The target is an HNH nuclease domain-containing protein from Nitrososphaerota, possibly just one domain of it, with the sequence: MTKNLTDRMKGEFLDILIGRDEGYSCWYCHKPFSLSQSKEEGHLYDHLNNNRSDNRIDNLVLCCRRCNNTKPTDFDMQILASEKLRDNEKRHYMREKTNSKSPRQDSEVQISKENYQICYRYVLKNVDAFGEIDFKETVNSVVYQCRQNNNTGSPQSVYNYLKVICSMESPYEIVKDKVKIIRRKQVK

The starting design is a 68-residue minibinder: MLTFEEAEEQAERAAEELIERGKLSRNDIDAALQKFEAFVQQNGDFSEDELARIGIVFLRRVARARRR

Co-folded model of the target and the binder:
């Protein structure tokens, strides 16, 4: 008898996966998910070892519909999944020596998705309009807006969202000179 | 209610009101935009992408004023 990944487990795991894998994006192709109802833009849970009864968080990544459909027949993706599982198991073993995990409720997962989107939309709008935005001011503004929207949000969570939004494959970058700023990457 | 084009016009008007008050700190801009976006959501049926585009109109108008 298989144990399916329940909606409760999906909810409890989402923020952990966002934090562990540094974003609300497909782990394979790095495309950010959106709050839209499109199947192509929503998130799925991929079982790294292809065993749908193995619902350990170490065996899960977020993925888009396209990558979820491609993975079963793509040898390179299977290798990446196997390596990810091994890496996750190593991190899990080390973390068990220092602390225990706390499960989260479904409402907390929905709040985390909403807070990430608040951060993403803030960066998108303000970089478009102003060109460059101050990193510390951005963290403060997004935290404030998250707290107004759902009484949640922390500087650490927003910092993690910004690291993903400004990742190597995204259109944005964090630049450090005298002050830390966020801007759109330049194409030369 | 509001069409997308009407919401864009309202965004420029809201930005101009903020500029006329002379309060262009980050906090002032954030608060005014949030208030405006709430107004737009109450008076139209816009997707998240459409709301972002309308918000950009507001912010671009403010940005032009700050560069002077």
């Amino acid at each position: 008898m298989t144990k399916n990944l329940t909606d409760r487990m999906k909810g409890e795991f989402l923020d952990i996966l966002i934090g562990r894998d540094e974003g609300y994006s497909c782990w394979y192709c790095h495309k950010p998910f959106s709050l839209s109802q499109s199947k192509e833009e929503g998130h799925l849970y991929d079982h790294l070892n292809n065993n749908r009864s193995d619902n350990r968080i170490d065996n899960l990544v977020l993925c888009c519909r396209r990558c979820n459909n491609t993975k079963p027949t793509d040898f390179d993706m299977q290798i990446l999944a196997s390596e990810k599982l091994r890496d996750n198991e190593k991190r899990h073993y080390m973390r068990e020596k220092t602390n225990s995990k706390s499960p989260r409720q479904d409402s907390e997962v929905q709040i985390s998705k909403e807070n990430y989107q608040i951060c993403y939309r803030y960066v998108l709008k303000n970089v478009d309009a102003f060109g460059e935005i101050d990193f510390k001011e951005t963290v403060n503004s997004v935290v404030y807006q998250c707290r107004q929207n759902n009484n949640t949000g922390s500087p650490q969570s927003v910092y993690n969202y910004l690291k993903v939004i400004c990742s190597m494959e995204s259109p944005y970058e964090i630049v450090k000179d005298k002050v830390k700023i966020i801007r759109r990457k330049q194409v030369k | 209610m509001l069409t997308f084009e009407e919401a864009e016009e309202q965004a420029e008007r809201a930005a101009e009101e903020l500029i006329e008050r002379g309060k262009l700190s980050r906090n002032d801009i954030d608060a005014a935009l949030q208030k405006f976006e709430a107004f737009v959501q109450q008076n139209g049926d816009f997707s998240e992408d459409e709301l972002a585009r309308i918000g950009i109109v507001f912010l671009r108008r403010v940005a032009r004023a700050r560069r002077r």

The site is a helical surface of the target running from Arg121 to Gln148, which the binder faces with its second and third helices. Throughout, residues numbered above 100 belong to the target and all lower ones to the binder. Every structure and outcome here is computed, and none is measured. Each step makes one or two substitutions in the parent, meaning the best design so far, and is compared with it.

What happens when Arg26Lys and Leu33Tyr are made together in the second helix? Computed binding goes down sharply, and the parent stays. Arg26 hydrogen-bonds to the target's Asn126, while Leu33 only grazes Lys125. The variant has no reliable placement on the target, so its contacts are unknown. Lysine offers fewer hydrogen-bond donors and tyrosine adds bulk, and either could be responsible.

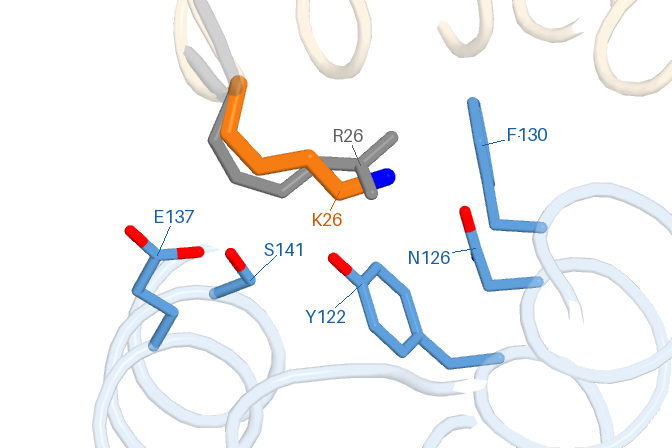
Arg26Lys, overlaid on the parent's pose near Asn126, with the old side chain gray, the new one orange and target residues blue. In every panel, a dashed line is a polar contact in that particular model; the text follows the consensus of the predictions, so the two can differ.

How do Gln34Asn in the second helix and Arg60His in the third fare? The predicted effect is negative. Gln34 rests against Gln145 and hydrogen-bonds to Gln148, whereas the shorter asparagine just brushes Gln145. His60 still lies against Ala129, but has a hydrogen bond to Asp128 where arginine had a salt bridge. Lost reach and lost charge are both plausible costs.

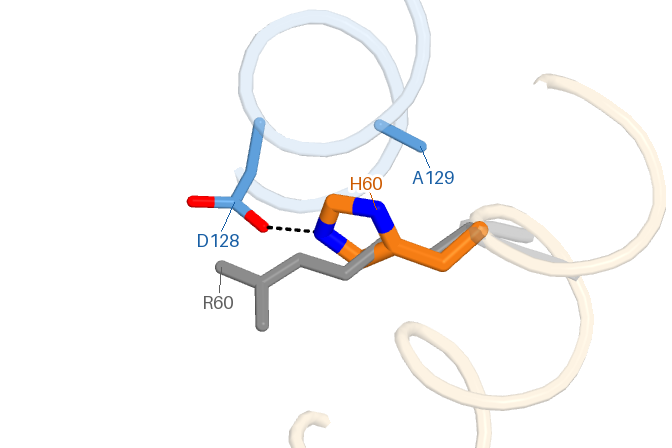
Arg60His beside the target's Asp128 and Ala129.

What about Glu16Asp in the first helix with Gly55Ser in the third? The pair is expected to help, and it becomes the parent. Position 16 has no stable target contact in either form, and serine, like glycine, only skims Lys125. Elsewhere, Arg26 now leans on Glu137 and Ile29 on Phe130. Serine may steady the helix better than glycine, but the contacts at the changed positions do not explain the gain.

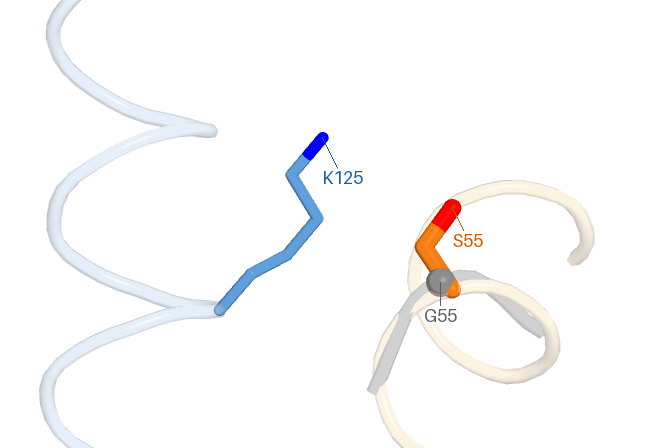
Gly55Ser near the target's Lys125.

Where do Ile56Ala and Ala63Arg, both in the third helix, lead? Computed binding drops steeply. In the parent, Ile56 lies against Lys125 and Asp128, and Ala63 sits on the ring of Phe130. The variant shrinks one nonpolar side chain and makes the other long and charged, and it cannot be positioned with confidence.

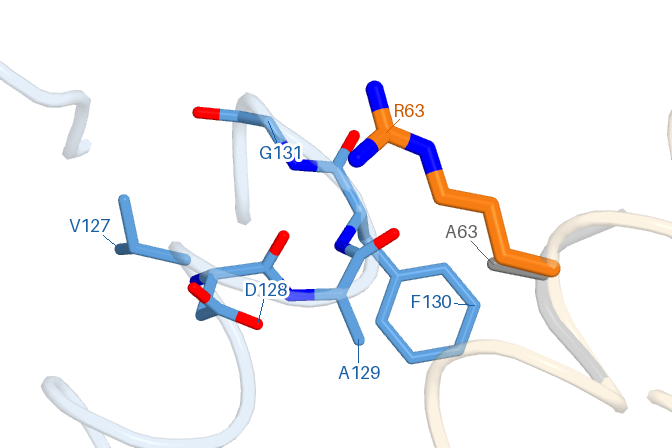
Ala63Arg, overlaid on the parent's pose near Asp128, Ala129 and Phe130.

And Ile56Ala alone? It is expected to hurt, though less than the pair. Alanine keeps no stable contact with the target. Leu59 also comes away from Phe130, and a salt bridge between Asp49 and Arg121 disappears. Isoleucine's bulk probably helps seat this helix, and the comparison suggests that Ala63Arg adds a cost of its own.

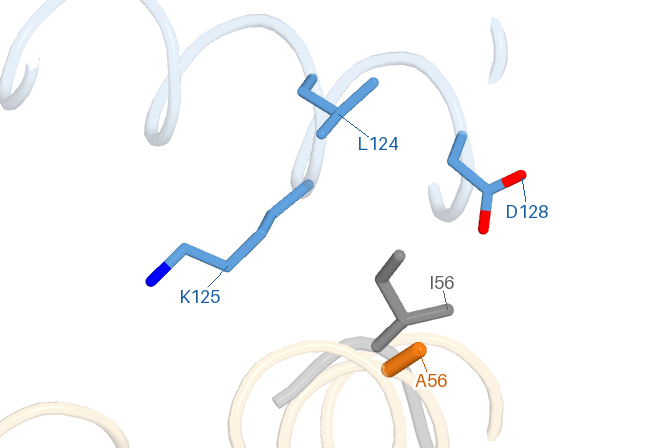
Ile56Ala facing the target's Leu124, Lys125 and Asp128.

What follows from Arg26Met and Glu37Pro in the second helix? The predicted effect is strongly negative. The parent's Arg26 hydrogen-bonds to Tyr122 and Asn126 and leans on Glu137, while Glu37 forms a salt bridge with Lys125. Neither replacement can supply those polar interactions, and proline tends to break a helix. No dependable complex emerges, and the blame cannot be divided.

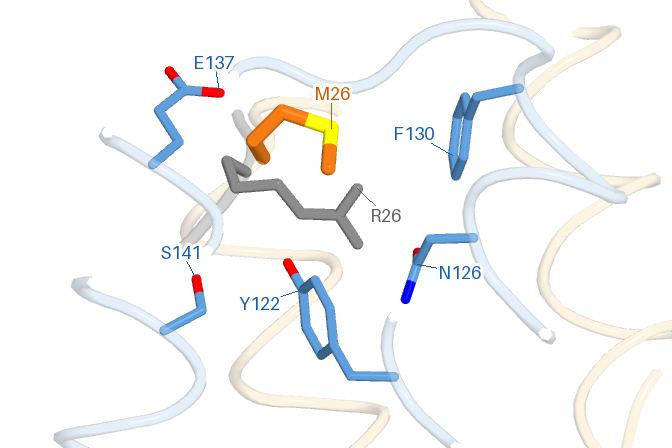
Arg26Met, overlaid on the parent's pose near Tyr122, Asn126 and Glu137.

How does the third helix take Ala63Gly with Arg66Trp? Computed binding goes down a long way. Without alanine's methyl group, position 63 hardly meets Phe130. Arg66 only grazed that ring, and tryptophan finds no lasting contact at all. The weaker packing, perhaps with a helix loosened by glycine, may account for the loss.

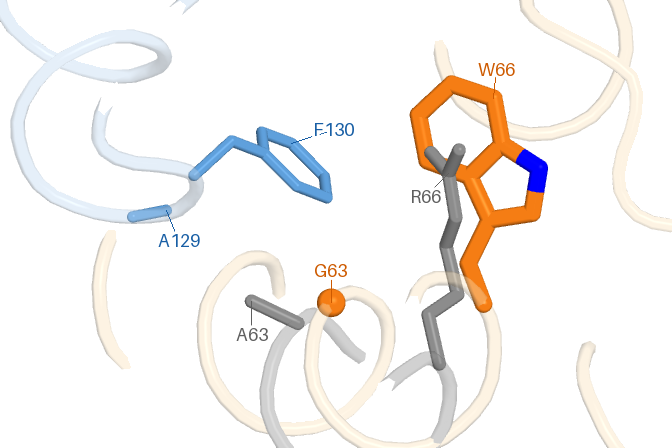
Ala63Gly and Arg66Trp near the target's Ala129 and Phe130.

What does pairing Asp30Arg in the second helix with Leu59Tyr in the third do? It is expected to hurt badly. Asp30 hydrogen-bonds to Tyr122 and Ser141, whose hydroxyl groups suit a carboxylate, and Leu59 nestles against Lys125 and Phe130. Both replacements are larger, and one reverses a charge. Crowding is plausible, but there is no trustworthy model of the complex in which to check.

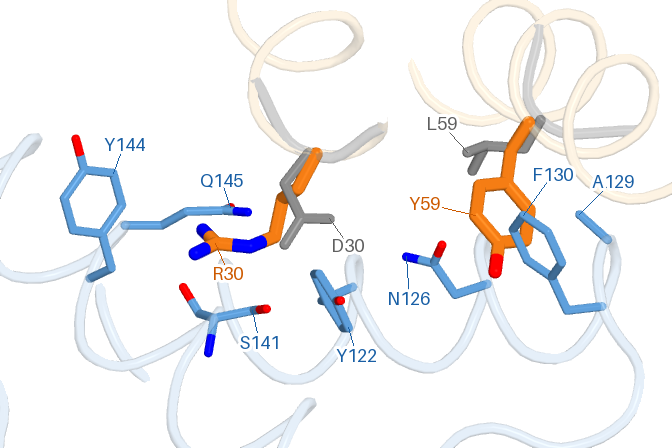
Asp30Arg and Leu59Tyr, overlaid on the parent's pose near Tyr122, Phe130 and Ser141.

What if Leu59Tyr comes with Ala52Asp, also in the third helix? The predicted effect is again strongly negative. Ala52 makes only glancing contact with Lys125, and the variant has no reliable placement to show what aspartate does there. Tyrosine is common to this step and the previous one, which casts suspicion on it without isolating it.

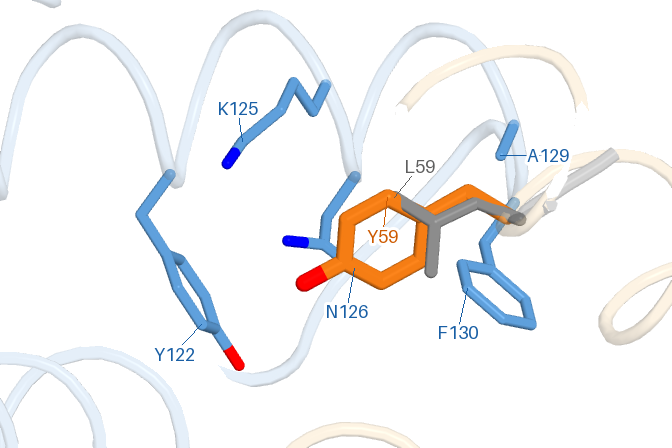
Leu59Tyr, overlaid on the parent's pose near Lys125 and Phe130.

How does Arg26Lys do alongside Arg67Gln, near the binder's C-terminus? Computed binding goes down. Lys26 keeps the hydrogen bond to Asn126 but loses arginine's contacts with Tyr122 and Glu137. Gln67 gives up only a faint touch on Ala129. The likelier cost is at position 26, where arginine's broad guanidinium group can engage several neighbours at once.

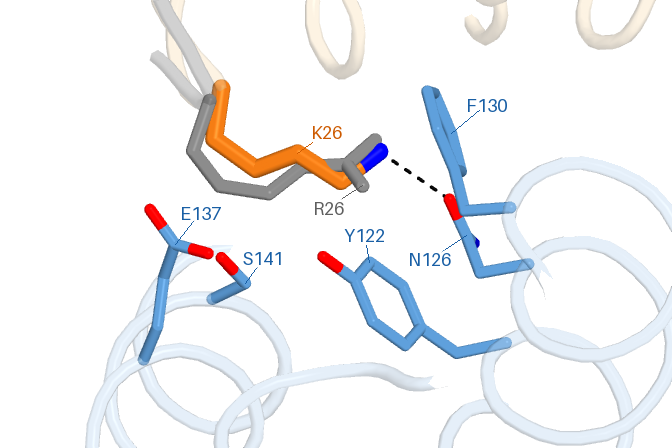
Arg26Lys among the target's Tyr122, Asn126 and Glu137.

What comes of Leu18Phe in the first helix and Gln34Met in the second? The predicted effect is positive, and this variant takes over as the parent. Position 18 has no steady contact with the target before or after. Met34 trades glutamine's hydrogen bond to Gln148 for packing along Tyr144, Gln145 and Gln148, while Ile29 leaves Phe130. A long, flexible, nonpolar side chain seems to suit this patch, though Phe18 may contribute from within the binder.

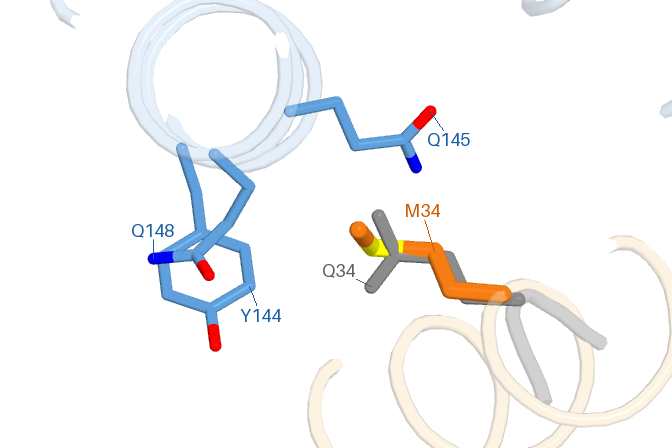
Gln34Met beside the target's Tyr144, Gln145 and Gln148.

What is the result of Ile56Ala together with Arg66Met? Computed binding falls markedly. Met66 settles against Phe130, which arginine only brushed, but Ala56 again loses the hold on Lys125 and Asp128. The new contact at the helix's end apparently does not make up for the gap in its middle.

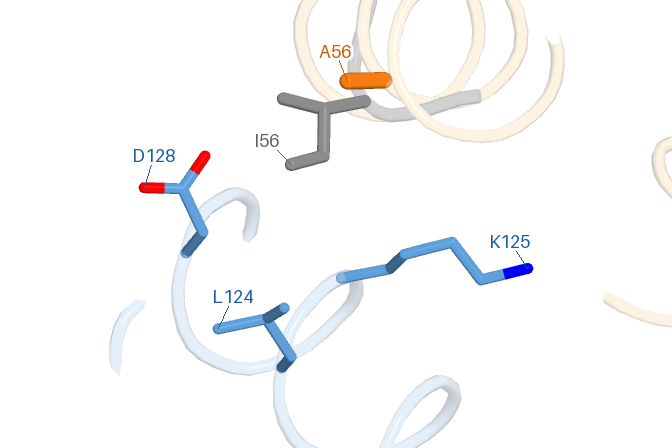
Ile56Ala near the target's Leu124, Lys125 and Asp128.

How about Ser55Gly with Ala63Arg? The pair is expected to hurt considerably. Gly55 loses the light touch on Lys125, while Arg63 still lies against Phe130. Leu59 gains contact with Asn126 and Ala129, but Arg26 parts from Tyr122 and Glu137, and Glu48 loses its salt bridge to Arg121. Such scattered changes suggest that the binder shifts, perhaps to accommodate the arginine.

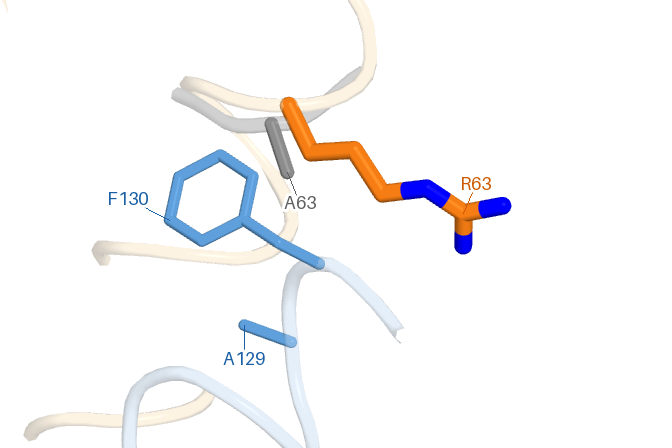
Ala63Arg beside the target's Ala129 and Phe130.

What does Asp30His do by itself? Its predicted effect is strongly negative. The parent's aspartate hydrogen-bonds to Tyr122 and Ser141, and with histidine no confident arrangement of the complex is found. This single substitution shows how sensitive the position is, probably because a bulkier, largely neutral ring cannot stand in for a compact carboxylate.

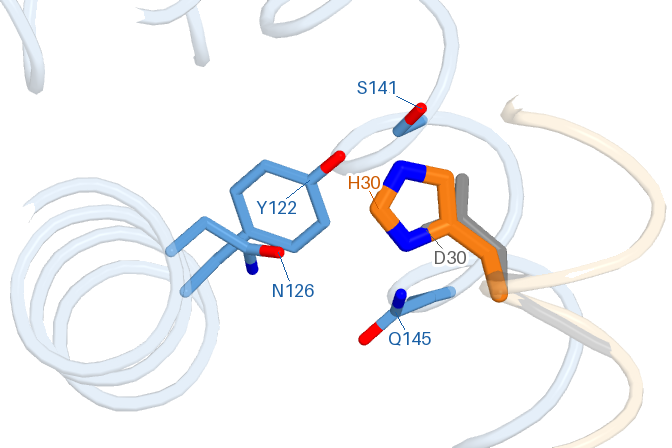
Asp30His, overlaid on the parent's pose near Tyr122 and Ser141.

Where does Ser55Gly with Arg60Asp leave the design? Computed binding goes down heavily. Asp60 loses the salt bridge to Asp128 and scarcely reaches Ala129. Gly55 drops away from Lys125, and Leu59 picks up Asn126. Repulsion between the binder's new aspartate and the target's Asp128 is a likely cost, although the glycine may add to it.

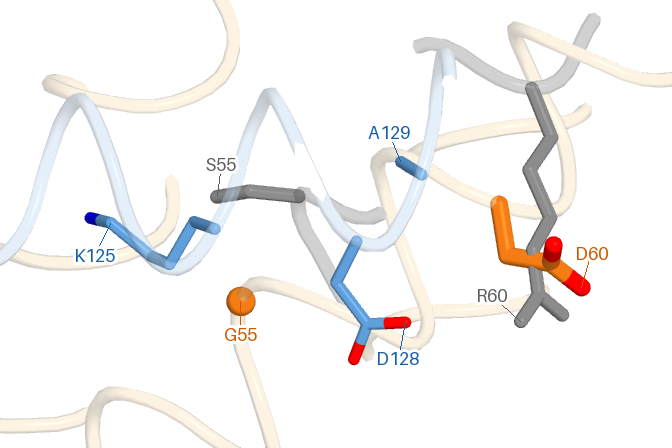
Arg60Asp and Ser55Gly near the target's Lys125, Asp128 and Ala129.

What does Ala52Asp do by itself? Its predicted effect is positive, and the variant is the new parent. Alanine by now rests on Lys125, while aspartate lies against both Arg121 and Lys125 and forms salt bridges with them. A negative charge appears well matched to this basic patch. The result also points to Leu59Tyr as the trouble in their earlier pairing, though the parent has changed since.

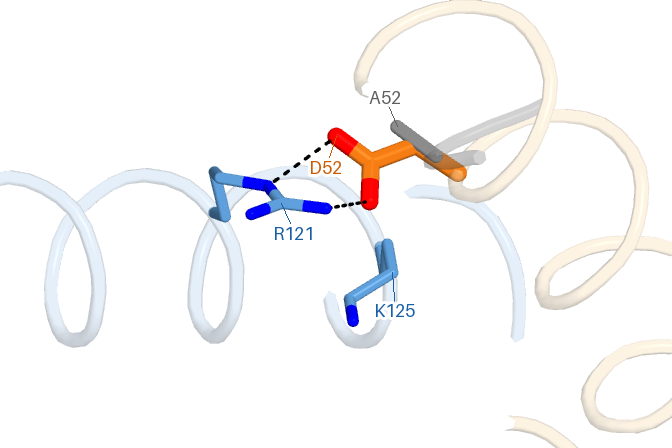
Ala52Asp beside the target's Arg121 and Lys125.

What happens with Arg26Pro and Asp30Asn, a turn apart in the second helix? Together they are expected to hurt greatly. Pro26 still touches Glu137 but cannot hydrogen-bond to Tyr122 or Asn126. Asn30 bonds to the backbone of Ser141 and to Gln145, in place of aspartate's bonds to Tyr122 and Ser141. Neither position now holds Tyr122, which may explain much of the loss.

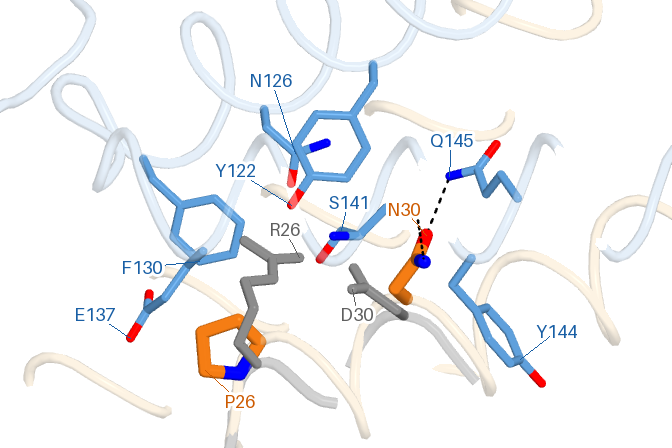
Asp30Asn and Arg26Pro near the target's Tyr122, Asn126, Glu137, Ser141 and Gln145.

And what of Asp52Ala combined with Ser55Gly? Computed binding goes down, so the parent stays. Ala52 retains only its packing on Lys125, and Gly55 has no stable contact. Asp49 forms a salt bridge with Arg121, but Glu48 lets go of that residue. The outcome agrees with the value of aspartate at position 52, without revealing the glycine's share.

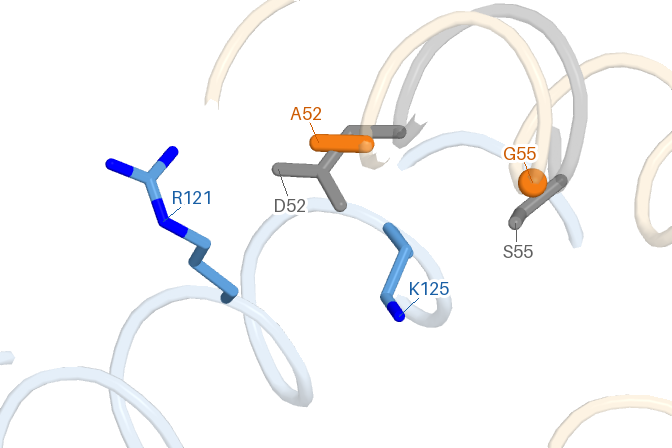
Asp52Ala and Ser55Gly near the target's Arg121 and Lys125.

The best design overall carries Glu16Asp, Leu18Phe, Gln34Met, Ala52Asp and Gly55Ser. It has a confidently modelled interface and is predicted to bind far better than the starting design. Its sequence is: MLTFEEAEEQAERAADEFIERGKLSRNDIDAALMKFEAFVQQNGDFSEDELDRISIVFLRRVARARRR

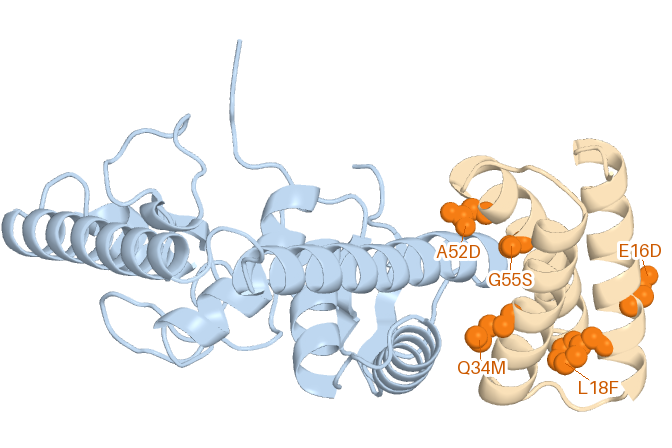
The final complex, with the target pale blue, the binder pale orange and the side chains that differ from the start as orange spheres.

For this target, the predictions favor acidic binder residues facing Arg121 and Lys125. Asp52 has the most direct support, with Glu37 and Glu48 supplying further salt bridges. They also favor Arg60 opposite Asp128, and Arg26 and Asp30 for the polar cluster of Tyr122, Asn126, Glu137 and Ser141.

Among the nonpolar contacts, side-chain size seems to matter. The predictions favor Ile56 against Lys125 and Asp128, Leu59 against Lys125 and Phe130, a small Ala63 on Phe130, and a long Met34 along Tyr144, Gln145 and Gln148. Met34, Ser55, Asp16 and Phe18 all arrive in pairs, so their individual worth is uncertain.

The clearest things to avoid are histidine at position 30 and alanine at 56, each unfavorable alone. On evidence from paired substitutions, the predictions also weigh against replacing Arg26 or Arg60, tyrosine at 59, arginine or glycine at 63, a return to glycine at 55, and proline in the second helix.